The starting design is a 66-residue minibinder whose two helices lie against the C-terminal region of an Arc family DNA-binding protein from Rhizobium. All structures here are computed, and every outcome is a prediction from a modelled interface, not a measurement.

Target sequence: MSDDSPSRALDKIIIRVPDGLRERIQRAAAKNGRSVNAELVTLLERTYPLPSKLDQHIKEIVDLIVKSPSDQRDYLWDSVAQKINAARFKPEE

Starting design: SEEEEADAEDAAMIEVLRRLLETLLRRLRRAEREGKSEAEIEAIRRYIASVRRLIEKYERRRRARQ

Co-folded model of the target and the binder:
């Protein structure tokens, strides 16, 4: 809260990238209709979400299971568990 | 009563969250054995940390009712 600066002050990160990566990011950004900076920020926010957003997302999934009829909860849980065990882990949007 | 229903819902939340936590812990151990990337392992750890925070939140709510 107190460290949320007004929009007048933006953090920056300087990175060095291997050959070819800049061009691949430029192509992806163009395909998505946004700047290279916006493309990277979107990817970083998906990869490193604020903890409160992740907490809310997980709460929503679990809440759906809890609010299901009790005779269906084990089935729904088994579906979620199967997907977790099969998934390649990456940040969720 | 409304208080008893809210507490039962919080208990059900905790139960499902604990099952999720155990599944994520098994997935983490498997990822470590299989030598998955540091990025994948860290993503699993972030989910584990989130589930633990949620469990503590709902446990605190239940204690506050007693």
């Amino acid at each position: 809260m107190s460290d949320d600066s007004p929009s007048r002050a933006l953090d920056k990160i300087i990175i060095r990238v291997p050959d070819g990566l800049r061009e691949r990011i430029q192509r992806a950004a163009a395909k998505n209709g946004r700047s290279v900076n916006a493309e990277l920020v979107t990817l970083l926010e998906r990869t490193y979400p604020l903890p409160s957003k992740l907490d809310q997302h997980i709460k929503e999934i679990v809440d759906l299971i809890v609010k299901s009829p009790s005779d269906q909860r084990d089935y729904l849980w088994d579906s979620v568990a199967q997907k977790i065990n099969a998934a390649r882990f990456k940040p969720e949007e | 009563s409304e208080e008893e229903e809210a507490d039962a819902e919080d208990a059900a939340m905790i139960e499902v969250l604990r099952r999720l936590l155990e599944t994520l812990l098994r997935r983490l151990r498997r990822a470590e054995r299989e030598g998955k990337s540091e990025a994948e392992i860290e993503a699993i750890r972030r989910y584990i940390a989130s589930v633990r925070r949620l469990i503590e939140k709902y446990e605190r709510r239940r204690r506050a009712r007693q």

On binder helix 1, A12, M13, V16, L17 and L20 cover a nonpolar surface formed by target V62, I65, V66, W77 and I84. Binder R19 forms a salt bridge with target D74, and R27 hydrogen-bonds to the backbone of target I84, N85 and A87. On helix 2, I44, Y47, V51 and L54 span the target from F89 to I58. Each step is compared with the incumbent, the best design so far.

## Step 1

K36Y, A43F and L54M together lower predicted affinity. Y36, in the binder's loop, only grazes target R88, while F43 meets target F89 more fully than alanine did. M54 keeps target D55 and I58 but loses K59. These mixed changes do not explain the decline, and the starting design stays.

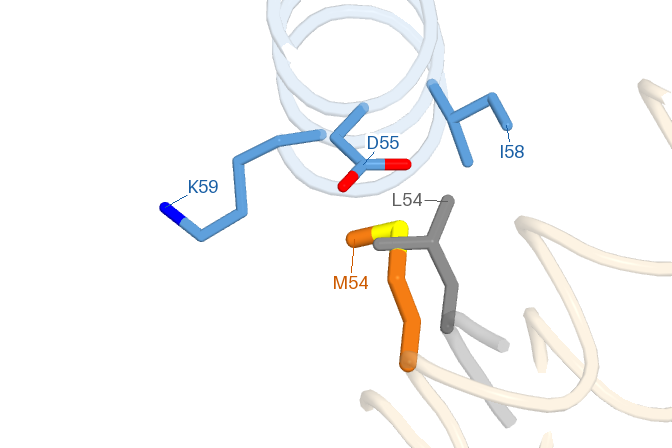
L54M beside target D55, I58 and K59, with the old side chain gray, the new one orange and target residues blue. Each close-up shows one of several predicted models, with close polar atoms joined by dashes; the text goes by what most predictions agree on, which may be fewer bonds.

## Step 2

With M13V, R27K and L54M, predicted affinity is higher. V13 retains only target V62, and M54 again lacks target K59. K27 preserves arginine's backbone hydrogen bonds and also lies against target I84, while binder E40 gains a salt bridge to target R88. Lysine may fit this pocket of backbone carbonyls better, though no swap is isolated. All three carry forward.

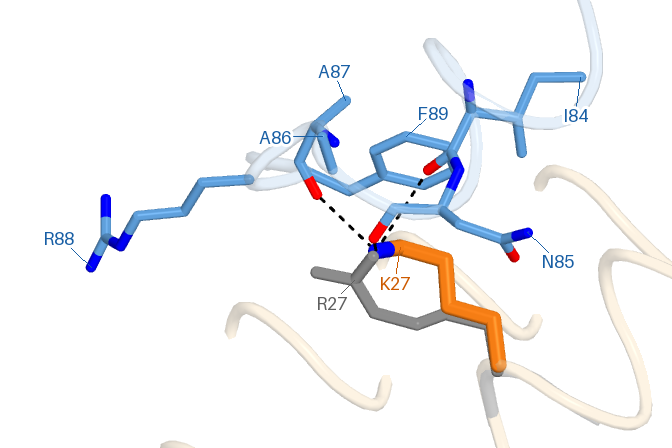
R27K with target I84 through F89.

## Step 3

Predicted affinity is much lower after L17F, R46D and Y47H, and no reliable complex emerges. L17 rested on target V62, and Y47 spanned target L54, I58 and F89, whereas R46 was marginal. Crowding by phenylalanine or poorer coverage by the smaller, more polar histidine could be responsible.

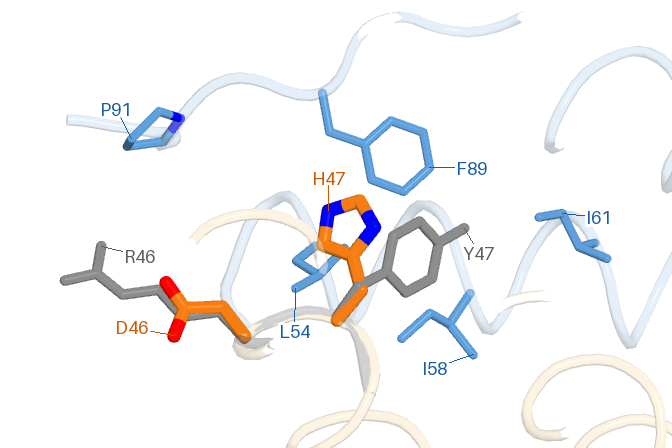
Y47H and R46D, laid onto the earlier pose, near target L54, I58 and F89.

## Step 4

R19A and L24F give much lower predicted affinity, leaving the binder's placement uncertain. Alanine cannot replace R19's salt bridge to target D74 or its contact with W77. F24 also adds bulk where leucine met target F89, so either swap may contribute.

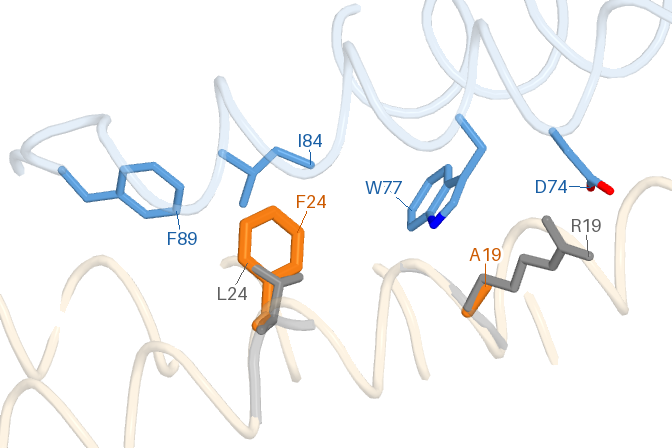
L24F and R19A, superposed on the earlier pose, with target D74, W77 and F89.

## Step 5

Under K27Q and A39I, predicted affinity falls steeply. Q27 hydrogen-bonds to target R88 in place of the backbone of I84, N85 and A87, and binder A12, T23 and L24 lose contacts. Position 39 stays peripheral, which suggests that the lost lysine matters more.

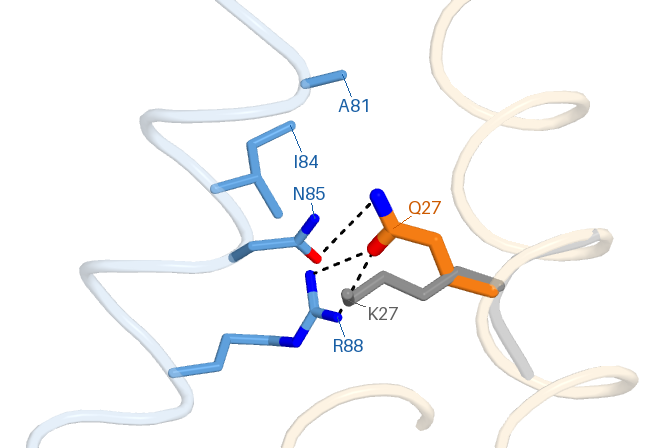
K27Q near target I84, N85 and R88, with the old binder laid onto the new pose.

## Step 6

K36Y and A43F raise predicted affinity, and both join the incumbent. Y36 lies against target R88, which K36 never steadily reached, and F43 covers target F89 and P91 where alanine met F89 and K90. Binder E40 adds packing and a hydrogen bond to the backbone of target F89. The rings plausibly help seat this target loop. This design differs from the step 1 variant only by V13 and K27, so the pair's value appears to depend on its background.

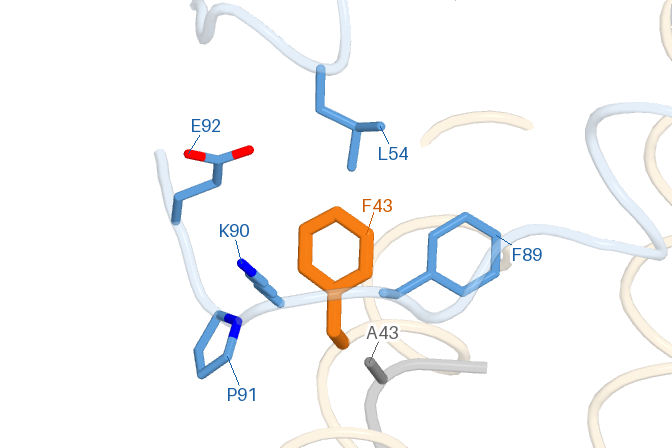
A43F with target F89, K90 and P91.

## Step 7

E40L and Y47Q leave predicted affinity far lower, without a dependable binding arrangement. Leucine cannot make E40's salt bridge to target R88 or its hydrogen bond to F89. Glutamine lacks the broad ring that covered target L54, H57, I58 and F89. The incumbent stands.

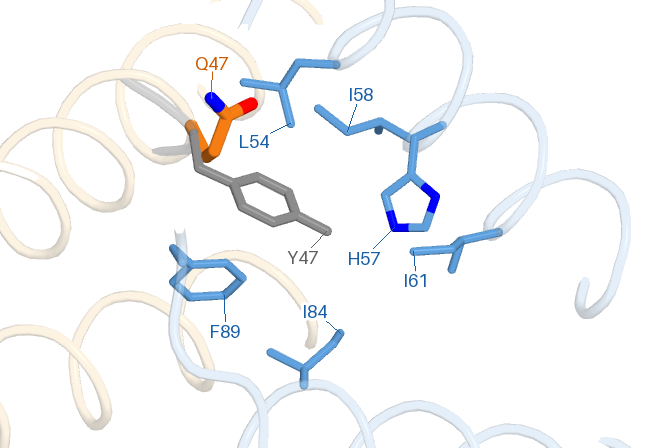
Y47Q, placed on the earlier pose, among target L54, H57, I58 and F89.

## Step 8

For A12I, V13W and L20Q, predicted affinity is much lower and the complex is unresolved. Larger side chains replace the small ones facing target V66 and V62, and a polar amide replaces leucine against target I58 and W77. Both crowding and burial of a polar group are possible causes.

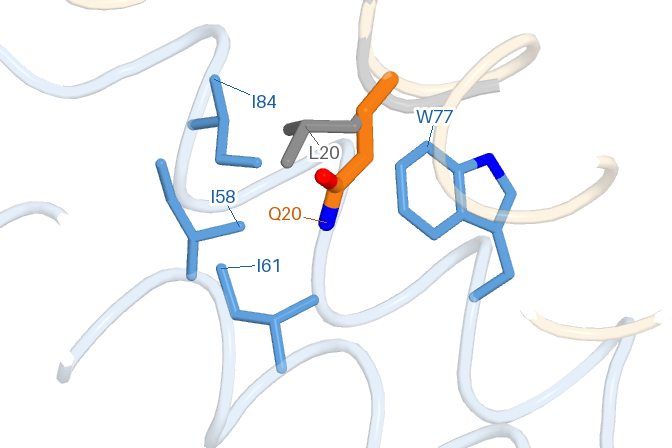
L20Q, overlaid on the earlier pose, with target I58, W77 and I84.

## Step 9

T23S and K27R sharply lower predicted affinity. Serine, lacking threonine's methyl group, loses target I84, and R27 engages only target N85. The salt bridge from binder E40 to target R88 also disappears. Arginine reached the whole backbone pocket in the starting design, so its behavior here probably depends on its neighbors.

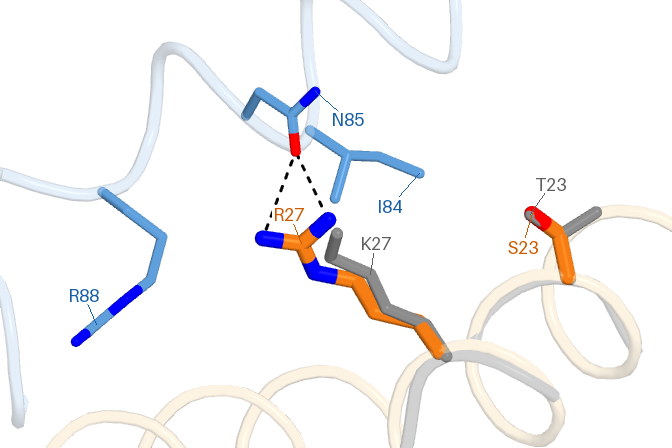
K27R and T23S near target I84, N85 and R88, with the old binder set on the new pose.

## Step 10

Y36K, F43A and Y47K yield far lower predicted affinity. The two reversions give up target R88 and P91 and weaken contact with F89. K47 still reaches target L54 and F89, but not H57 or I58. Removing these rings together likely leaves too little nonpolar surface covered.

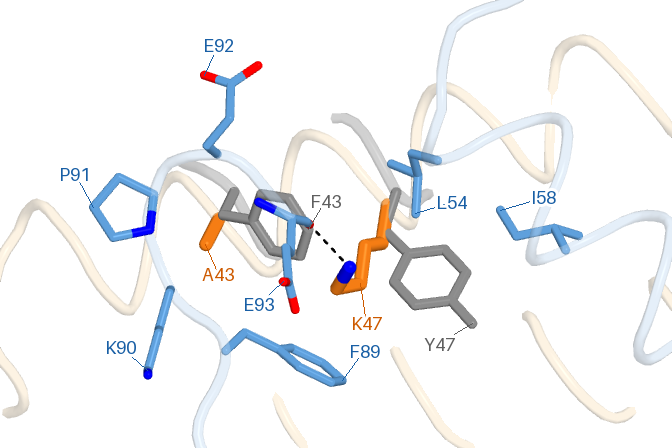
Y47K and F43A with target L54, I58, F89 and P91.

## Step 11

With L20F, Y36K and E40D, predicted affinity is much lower. F20 adds target I61 and I84 to leucine's contacts, but K36 loses target R88. The shorter D40 keeps the salt bridge while losing the packing and the hydrogen bond to target F89. Losses at the loop may outweigh any gain at position 20, or phenylalanine may itself fit poorly.

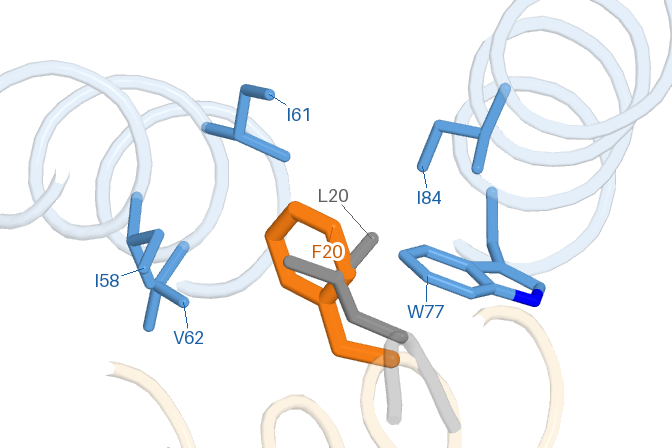
L20F among target I58, I61, W77 and I84.

## Step 12

Predicted affinity drops with E40Q, F43R and M54H. Neutral Q40 trades the salt bridge for a hydrogen bond to the backbone of target R88. R43 keeps target F89 but loses P91, and H54 keeps only target I58. New contacts along binder helix 1 apparently do not compensate.

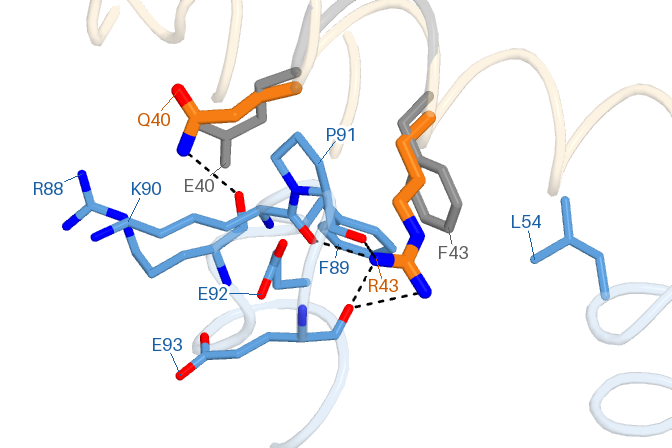
E40Q and F43R beside target R88, F89, K90 and P91.

## Step 13

R19V, L20D and K27T make predicted affinity far lower, and no credible complex is obtained. Valine cannot pair with target D74, aspartate brings charge to target I58 and W77, and threonine is probably too short for the backbone pocket. Their separate effects are unknown.

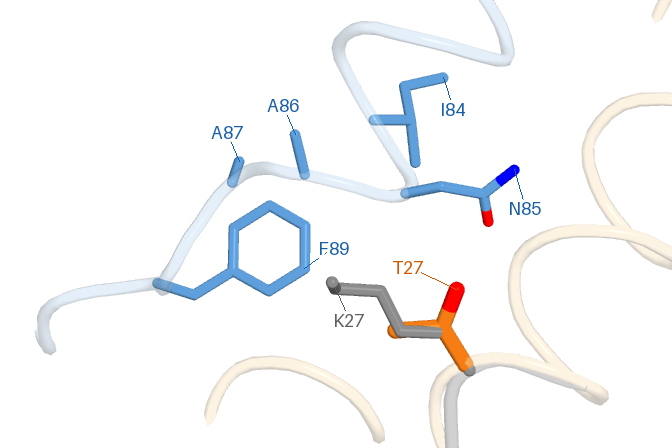
K27T, laid onto the earlier pose, with target I84, N85, A87 and F89.

## Step 14

After L20A, Y36H and R53Y, predicted affinity is much lower and the docking uncertain. Alanine may leave a gap over target I58 and W77, and histidine offers target R88 a smaller ring. R53 only brushed target D55, so little contact was at stake there.

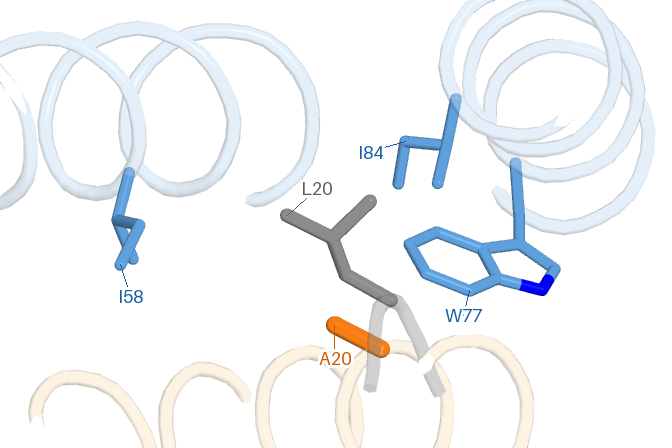
L20A with target I58, W77 and I84.

## Step 15

E40I and F43Y lower predicted affinity. Y43 preserves phenylalanine's contacts with target F89 and P91, whereas I40 loses both the salt bridge and the hydrogen bond and only skims the target loop. Position 40 is therefore the likelier cause.

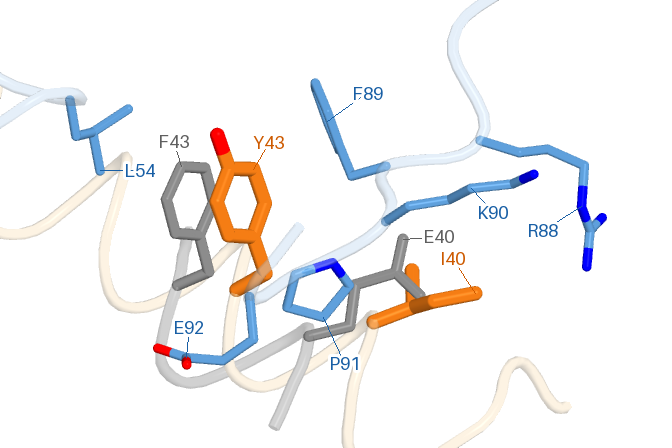
F43Y and E40I near target R88, F89 and P91.

## Step 16

Predicted affinity is lower for A12N and M54R. N12 still meets target V66, though with a polar group. Where the incumbent's M54 covers target D55, I58 and K59, R54 reaches only K59, a like charge. Methionine probably suits this partly nonpolar patch better.

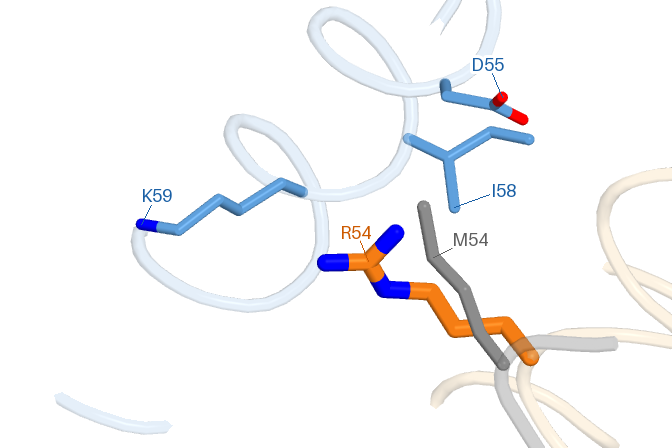
M54R with target D55, I58 and K59.

## Step 17

E40F and R53T also give lower predicted affinity. F40 touches target F89 but makes none of glutamate's polar bonds, and binder I44 and Y47 lose F89, suggesting that the ring disturbs their fit. T53 gives up only a faint contact with target D55.

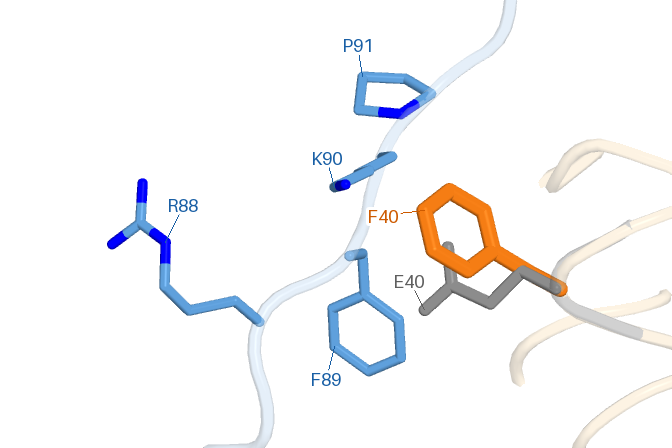
E40F beside target R88, F89 and P91, with the old binder laid onto the new pose.

## The final design

The best design is the one from step 6, carrying M13V, R27K, K36Y, A43F and L54M. Its predicted affinity is much higher than the starting design's, and its interface is modelled with confidence.

Final design: SEEEEADAEDAAVIEVLRRLLETLLRKLRRAEREGYSEAEIEFIRRYIASVRRMIEKYERRRRARQ

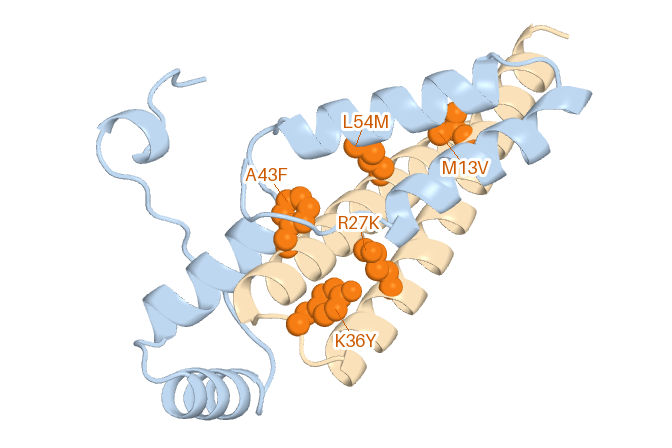
The final complex, with the target pale blue, the binder pale orange and side chains that differ from the start as orange spheres.

## What the target favors

Along the target's helices, the predictions favor moderate nonpolar coverage: small residues at binder positions 12 and 13, V16 and L17 over target V62, leucine at 20 against target I58 and W77, and methionine at 54 over target I58. Binder R19 supplies the charge for target D74, and T23 meets target I84.

At the target's C-terminal loop, they favor lysine at binder position 27 for the backbone of target I84, N85 and A87, and glutamate at 40, which has both the charge for target R88 and the reach for the F89 backbone. Aromatic rings at 36, 43 and 47 cover target R88, F89 and P91 and extend to L54 and I58.

The predictions disfavor designs that shorten or neutralize E40, replace K27 or R19, remove the Y47 ring, or make L20 smaller, bulkier or polar. Because every step combines swaps, these preferences are inferences from recurring patterns, and none is established for a single residue.